# Substitutions in a nanobody against a ROK family protein

The target was a ROK family protein from Methanobacterium.

Target sequence: MITVSIITRRLKEGKTYEDFRKAWYHTVGFGTSSKLYTALNVNDPREIVVMGFVESKMEEFMEGLEIDVKERLENPLNDIIEPEIGRKFGMIISEDDFSDEGVIEYKEPSINGKETDINAVYNDIAQVAELISKASAKRDRLK

Starting nanobody, numbered sequentially along its chain: QVQLQESGGGLVQPGGSLRLSCAASGTPISTLALGWYRQAPGKERELVASIYILGSTEYAESVEGRFTISRDNVKNTLYLQMNSLKPEDTAMYYCRDEMTGSWGQGTQVTVSS

Structure prediction before any mutation:
């Protein structure tokens, strides 16, 4: 499965993206495919948007969440960012490429050329949400 | 976006009971992980109880056996049943979306003789 995280954080006054990056940068890898994009909000450049895409089995996803929780507890961001953190999470159901010019032919939802089993996604989504919410709560309680 | 609104706080004697409510709007409560937190004067906000999407629960040690978290999917409402209340339970009580970190406005609980 592929999960997406969108985490928004706002720098405290006088802090920089470099301050954030040095504290945020992971010290332990997840051991799974994990691609992260970090962006600045064009309407509020003190807001940092981190989008993470993780491809894993459910067990590997659980282990990755534990690694992330430990990273934030050991390397807190509270001196660098404002306390409000935006969090959105999802399960990827389709990869679509509209880069070619001309008329687009409709295709069913697919990942890596394989048609998506939507029922399988719904079967996993509640467990994924449960795991993420427990991890989010743990990160927030000890601060 | 989910909106959370607490109610049911008040003044109660030691040993008494209260039930707090947190009305959720904008999203079915069955899709949410929710928690009750409290903040006493001069103290940090602390976890009281959480209920997760699949129905698992967690309780702070100080309230275990006395407090019960539950939800009603029809009324779209989270509850905290508080029994055997002690003066130490006096605090502002908040519900929270455990996924997003969004807070309700809070409801005051005061336990005094």
């Amino acid at each position: 499965m592929i999960t997406v995280s969108i985490i928004t954080r706002r720098l405290k006054e006088g802090k920089t993206y470099e301050d954030f990056r040095k504290a945020w940068y992971h010290t332990v890898g997840f051991g799974t495919s994990s691609k992260l994009y970090t962006a600045l909000n064009v309407n509020d450049p003190r807001e940092i948007v981190v989008m993470g895409f993780v491809e894993s089995k459910m067990e590997e996803f659980m282990e990755g969440l534990e690694i992330d929780v430990k990273e934030r507890l050991e390397n807190p961001l509270n001196d660098i960012i404002e306390p409000e953190i935006g969090r959105k999470f999802g399960m990827i159901i389709s990869e679509d490429d509209f880069s070619d010019e001309g008329v687009i032919e409709y295709k069913e939802p697919s990942i890596n050329g394989k048609e998506t089993d939507i029922n399988a996604v719904y079967n996993d989504i509640a467990q994924v949400a449960e795991l993420i919410s427990k991890a989010s709560a743990k990160r927030d309680r000890l601060k | 976006q989910v909106q959370l609104q607490e109610s049911g706080g008040g003044l109660v004697q030691p040993g008494g009971s209260l039930r707090l409510s947190c009305a959720a709007s904008g999203t079915p409560i069955s899709t949410l992980a929710l928690g009750w937190y409290r903040q006493a004067p001069g103290k940090e906000r602390e976890l009281v109880a959480s209920i997760y999407i699949l129905g698992s629960t967690e309780y702070a040690e100080s309230v275990e056996g006395r407090f019960t978290i539950s939800r009603d999917n029809v009324k779209n409402t989270l509850y905290l049943q508080m029994n055997s209340l002690k003066p130490e339970d006096t605090a502002m009580y908040y519900c929270r979306d455990e996924m997003t970190g969004s807070w309700g406005q809070g409801t005051q609980v005061t336990v005094s003789s």

All structures and binding effects described here were computed, not measured.

## The CDR2 and CDR3 loops

The first candidate carried p.Gly55Asn in CDR2 and p.Glu98Leu in CDR3, and computationally it bound far more favorably than the starting design. Binder Glu98 had rested on target Ala137 and formed a salt bridge with target Arg141, whereas Leu98 made a backbone hydrogen bond to Ser136 of the same target helix. Binder Gly55 had grazed target Glu130, and Asn55 found no lasting partner.

In the binder's framework, Tyr37 gained packing and a hydrogen bond with target Asp140, and Leu47 settled against target Ala137. These gains may have outweighed the lost salt bridge and other contacts lost by binder Tyr52, Ser56 and Met99. Neither substitution could be credited alone, and both were carried forward in the current lead.

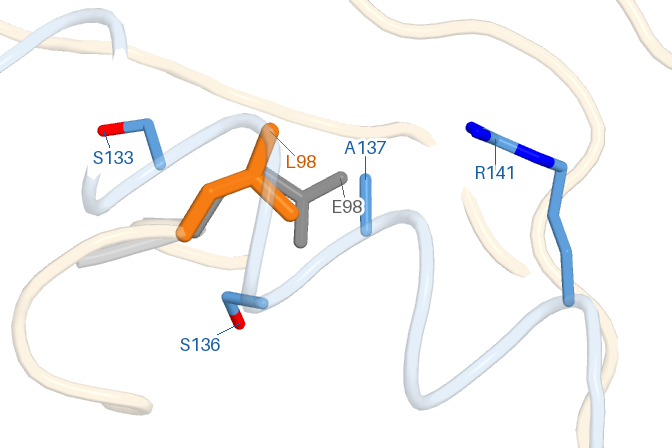
Close-up of p.Glu98Leu, with the old side chain in gray, the new one in orange, and target Ser133, Ser136, Ala137 and Arg141 in blue. The close-ups each come from a single predicted structure, whose polar contacts are dashed; the description keeps to bonds found in a majority of the models.

For p.Tyr52Ser with p.Ile53Met, both in CDR2, the predicted effect on binding was strongly unfavorable. In the current lead, binder Tyr52 lay across target Glu130, Ser133, Lys134 and Ala137, while binder Ile53 touched target Ala129 and made a backbone hydrogen bond to Glu130. The candidate could not be placed reliably on the target, perhaps because serine cannot cover the surface that a ring does. The pair was dropped.

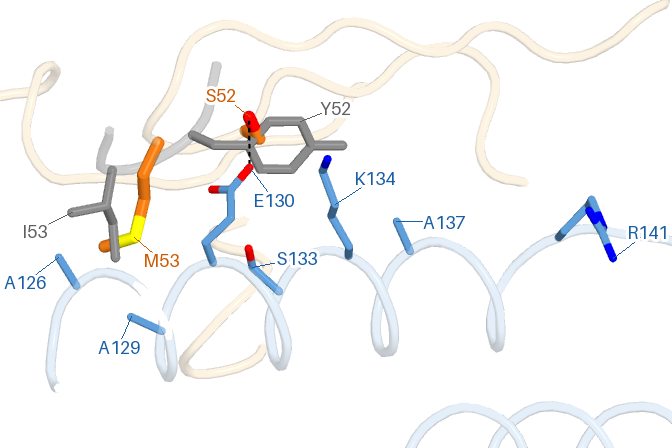
Close-up of p.Tyr52Ser and p.Ile53Met with target Ala129, Glu130, Ser133, Lys134 and Ala137.

## CDR3 and its surroundings

With p.Gly101Val swapped into CDR3, the nanobody ended up a weaker predicted binder than the current lead. Binder Gly101 had only brushed target Arg87. Valine reached target Glu84, but binder Met99 lost its packing against target Ala129. Although a like-charge approach between binder Arg96 and target Arg87 also disappeared, the branched side chain may have unsettled the loop. Glycine stayed.

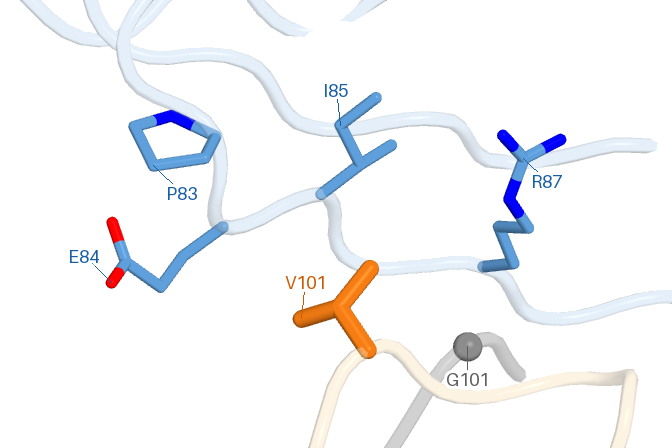
Close-up of p.Gly101Val with target Pro83, Glu84, Ile85 and Arg87.

Together, p.Leu98Asn and p.Gly101Arg seemed to hurt modelled binding badly. No dependable complex emerged to show whether binder position 98 kept its backbone bond to target Ser136. Asparagine removed hydrophobic surface, and arginine added a positive charge near target Arg87. Either could have been responsible, and neither was kept.

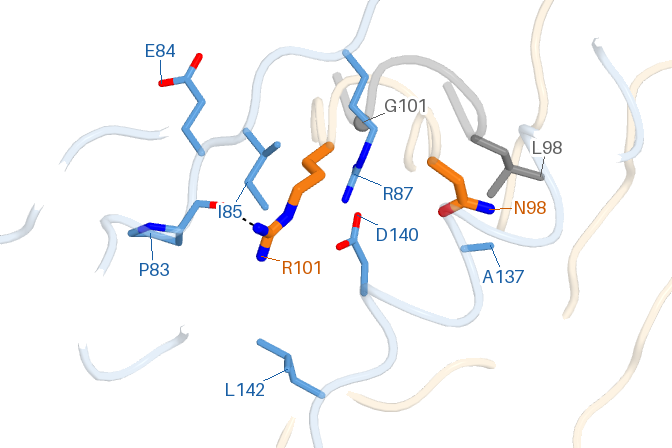
Close-up of p.Leu98Asn and p.Gly101Arg with target Glu84, Arg87, Ala137 and Asp140.

The p.Arg96Ile candidate was judged a severely impaired binder in the prediction. In the current lead, Arg96 of CDR3 formed a salt bridge with target Asp140, despite sitting near the positive target Arg87. Isoleucine left the binding geometry uncertain and was rejected, suggesting that the bridge was worth more than the repulsion cost.

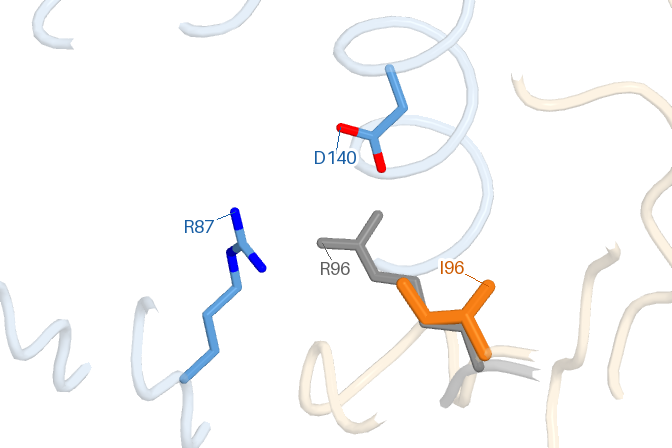
Close-up of p.Arg96Ile with target Arg87 and Asp140.

Computationally, the binder carrying p.Ala33Leu in CDR1 and p.Leu98Glu bound far less favorably than the current lead. Binder Ala33 had just reached target Ser133, so leucine may have crowded the helix. Glutamate restored the starting residue at binder position 98, but without a trustworthy complex there was no evidence that its salt bridge returned. Both were discarded.

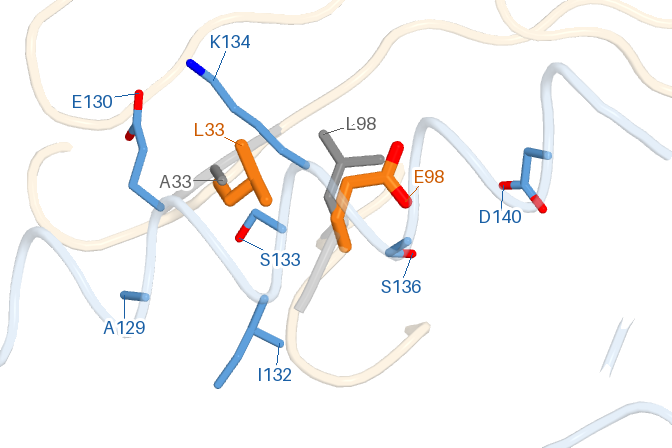
Close-up of p.Ala33Leu and p.Leu98Glu, laid onto the earlier design's pose, with target Glu130, Ser133, Ser136 and Asp140.

For p.Met99Phe with p.Gly101Arg, the computed effect was highly unfavorable. Binder Met99 had nestled against target Phe89, Ala129 and Ile132, a hydrophobic patch spanning a strand and the helix. The candidate had no convincing placement and was set aside. A rigid ring might fit that patch less well than flexible methionine, but the accompanying arginine could equally have caused the loss.

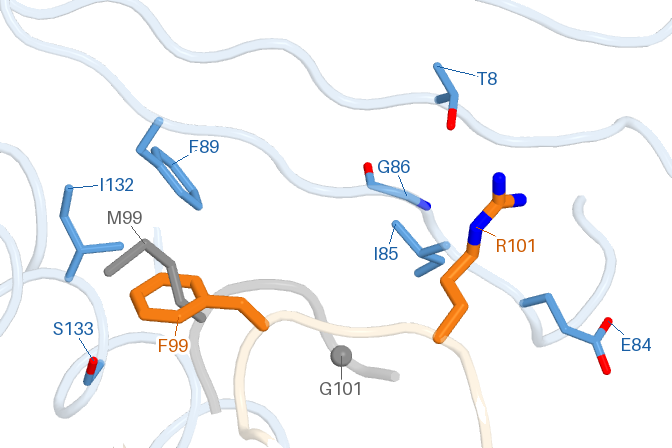
Close-up of p.Met99Phe and p.Gly101Arg with target Glu84, Ile85, Phe89 and Ile132.

## CDR2 against the target helix

Swapping in p.Tyr52Leu left the nanobody a much weaker predicted binder than the current lead. The tyrosine had stretched along the target helix from Glu130 to Ala137, and with leucine no reliable binding mode was found. This single substitution suggested that hydrophobicity alone could not replace the broad, flat ring. Tyrosine was retained.

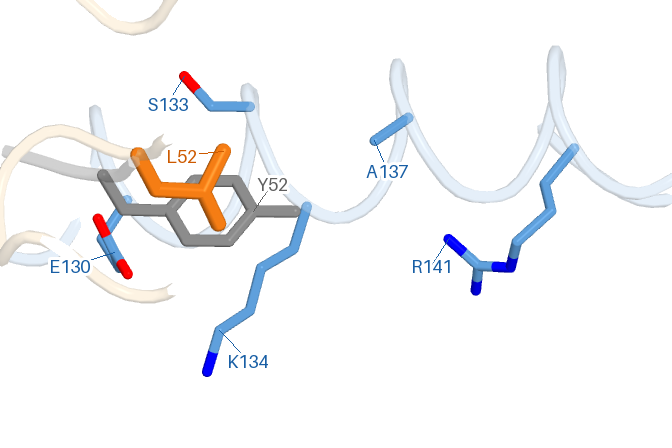
Close-up of p.Tyr52Leu with target Glu130, Ser133, Lys134, Ala137 and Arg141.

The substitution p.Leu54Phe seemed to help predicted binding. Binder Leu54 had met target Glu130 through packing and a backbone hydrogen bond. Phe54 did not show that bond in this model, but it spread over target Ala126, Gln127 and Glu130, and binder Ile53 gained packing against Glu130 too. The larger ring probably covered the helix more fully, since even polar side chains offer carbon atoms to lean on. This candidate became the current lead.

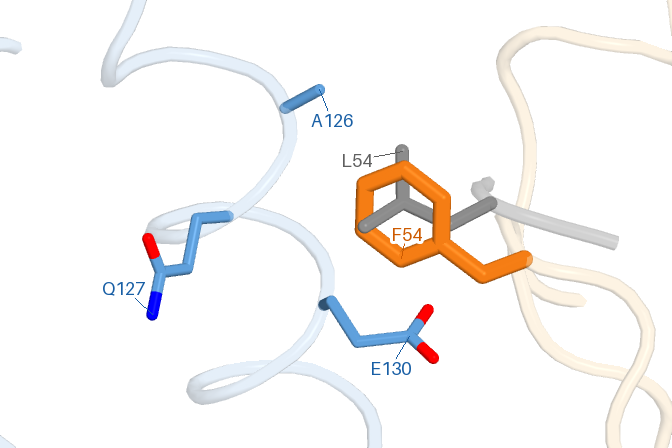
Close-up of p.Leu54Phe with target Ala126, Gln127 and Glu130.

For the p.Ile53Val candidate, the computed verdict was an impaired binder. Valine kept the backbone hydrogen bond to target Glu130 but lost isoleucine's packing against target Ala129 and Glu130. Being one carbon shorter, it apparently fell short of the helix, and isoleucine remained.

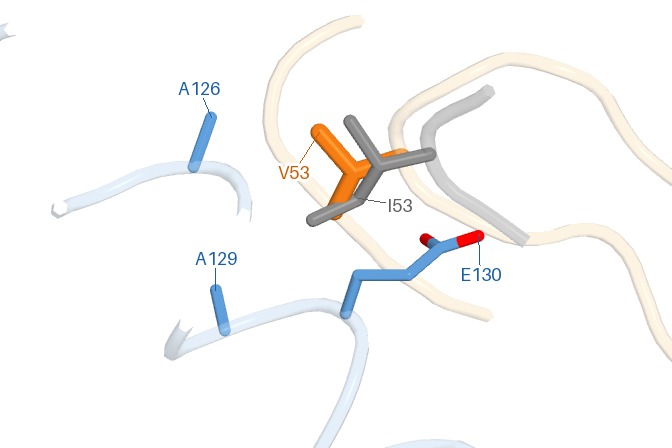
Close-up of p.Ile53Val with target Ala126, Ala129 and Glu130.

## Near target Asp140 and Arg141

In the calculations, the binder carrying p.Ser50Gly in CDR2 and p.Leu98Glu bound much less favorably than the current lead. Binder Ser50 had lightly touched target Arg141, while binder Leu98 by now leaned on target Ser133 as well as bonding to Ser136. The candidate's orientation was unresolved, and it was dropped. Both returns to glutamate had fared poorly, consistent with a preference for leucine, though neither was made alone.

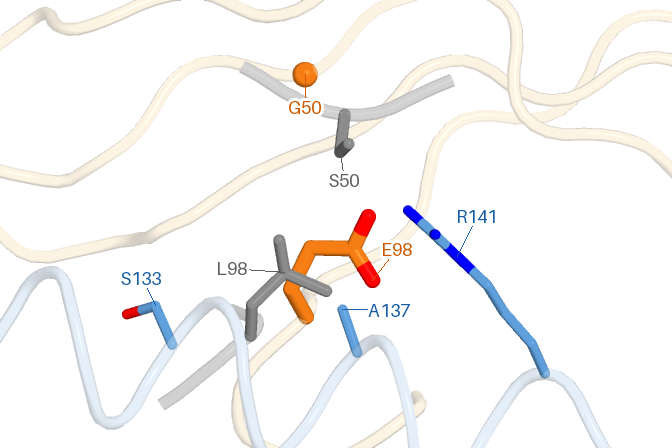
Close-up of p.Ser50Gly and p.Leu98Glu with target Ser133, Ala137 and Arg141.

When p.Arg96Ile was made in the lead containing Phe54, its predicted effect was strongly unfavorable. The salt bridge to target Asp140 vanished, and isoleucine made no persistent contact in its place. Arginine was kept, its charge pairing having appeared important in two backgrounds.

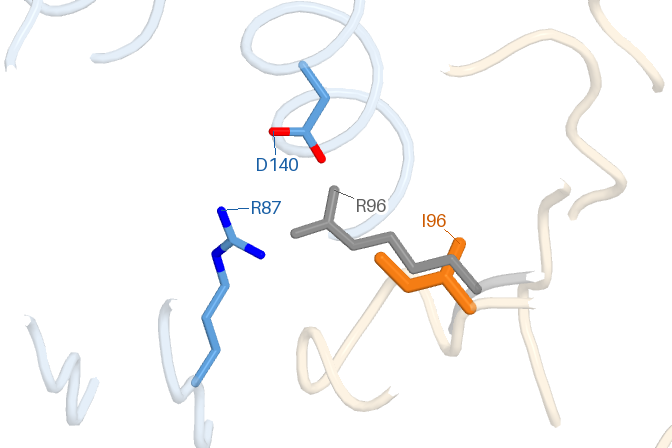
Close-up of p.Arg96Ile beside target Arg87 and Asp140.

## Around target Ser133

With p.Tyr52Trp and the CDR3 substitution p.Thr100Met swapped in, the nanobody ended up a far weaker modelled binder than the current lead. Binder Thr100 had only skimmed target Ile85, Gly86 and Arg87, whereas binder Tyr52 lay closely along the helix. Tryptophan may have been too bulky there, but no credible complex was obtained and methionine's share was unknown. Neither was adopted.

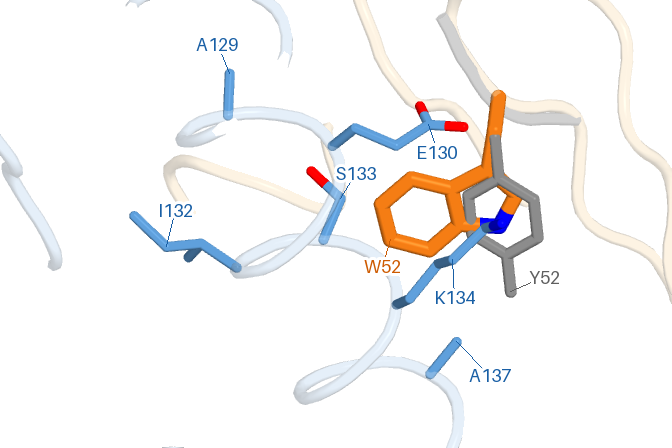
Close-up of p.Tyr52Trp, laid onto the earlier design's pose, with target Glu130, Ser133, Lys134 and Ala137.

The CDR2 pair p.Ile53Tyr and p.Tyr59Gly seemed to hurt computed binding greatly. Binder Tyr53 preserved isoleucine's contacts and added a hydrogen bond to target Ser133, although binder Leu98 lost its packing on that serine. Binder position 59 stayed in marginal contact with target Arg141. These contacts did not explain so large a loss, though removing the Tyr59 side chain might have loosened the nanobody itself. The current lead was unchanged.

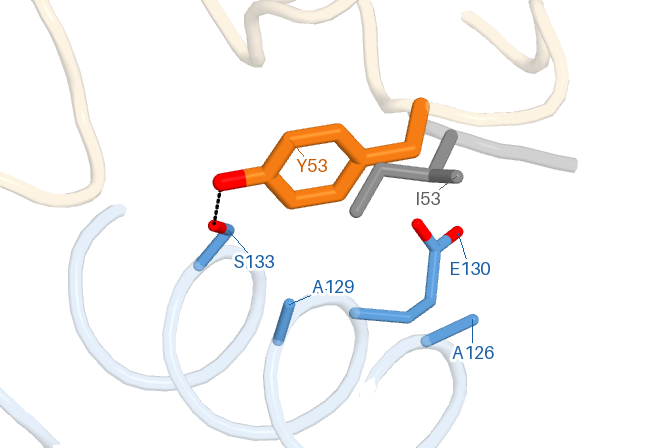
Close-up of p.Ile53Tyr with target Ala126, Ala129, Glu130 and Ser133.

For the p.Ala33Gly candidate, the predicted verdict was an improved binder. Alanine and glycine both merely grazed target Ser133, and binder Ile53 lost its packing against target Glu130, so the contacts offered no clear reason. Extra room or backbone freedom in CDR1 may have helped, which would fit the poor result of the earlier pair containing Leu33. Glycine joined the current lead.

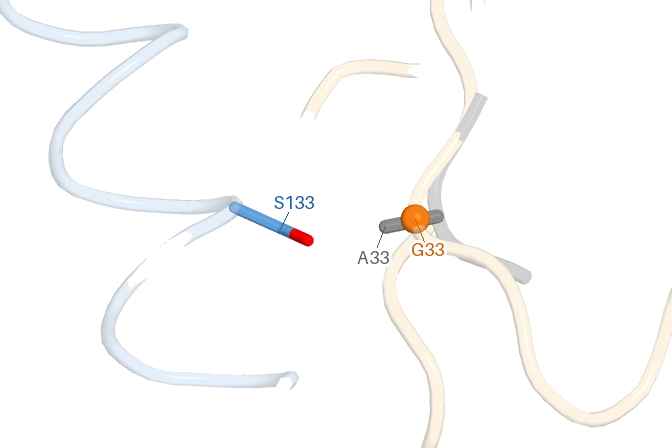
Close-up of p.Ala33Gly with target Ser133.

Computationally, the binder carrying p.Tyr52Asp and p.Tyr59Glu bound far less favorably than the current lead. It could not be positioned with confidence and was not kept. Aspartate removed the ring from the target helix and may have been repelled by target Glu130, although its effect could not be separated from that of binder Glu59.

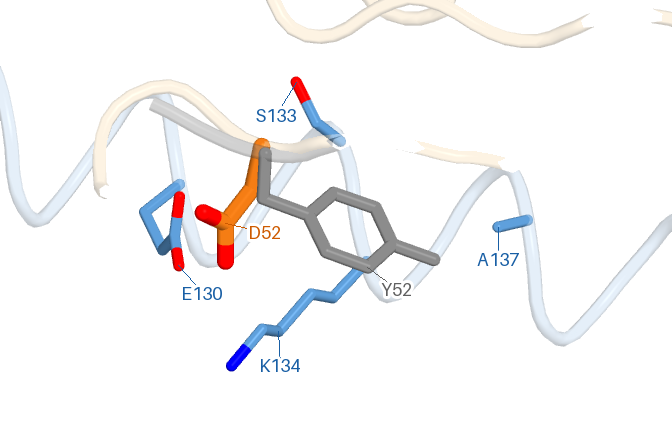
Close-up of p.Tyr52Asp, laid onto the earlier design's pose, with target Glu130, Ser133, Lys134 and Ala137.

## The whole interface

The best design combined p.Ala33Gly, p.Leu54Phe, p.Gly55Asn and p.Glu98Leu. It was predicted to bind far better than the starting nanobody, and its interface was modelled with confidence.

Final sequence: QVQLQESGGGLVQPGGSLRLSCAASGTPISTLGLGWYRQAPGKERELVASIYIFNSTEYAESVEGRFTISRDNVKNTLYLQMNSLKPEDTAMYYCRDLMTGSWGQGTQVTVSS

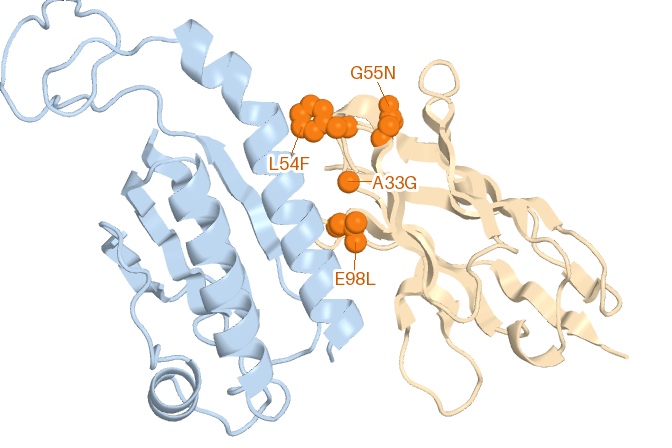
The final complex, with the target in pale blue, the binder in pale orange and the side chains that differ from the start as orange spheres.

The predictions favored a binder that covered the target helix from Ala126 to Ala137 with well-fitted aromatic and hydrophobic side chains. In CDR2, that meant tyrosine at 52, isoleucine at 53 and phenylalanine at 54, with the backbones of the latter two bonding to target Glu130 in the final model. In CDR3, Leu98 met target Ser133 and Ser136, and Met99 covered the patch at target Phe89, Ala129 and Ile132, though neither position was varied alone.

Farther along the helix, the favored design supplied polar partners: binder Arg96 and Tyr37 for target Asp140, and binder Glu58 and Ser50 for target Arg141, with binder Leu47 packed alongside. Glycine was preferred at binder positions 33 and 101.

Single substitutions argued against losing the binder's Tyr52 ring or Arg96 charge, shortening Ile53, or placing valine at 101. With less certainty, paired substitutions argued against polar or acidic residues at 98, bulk at 33 and arginine at 101.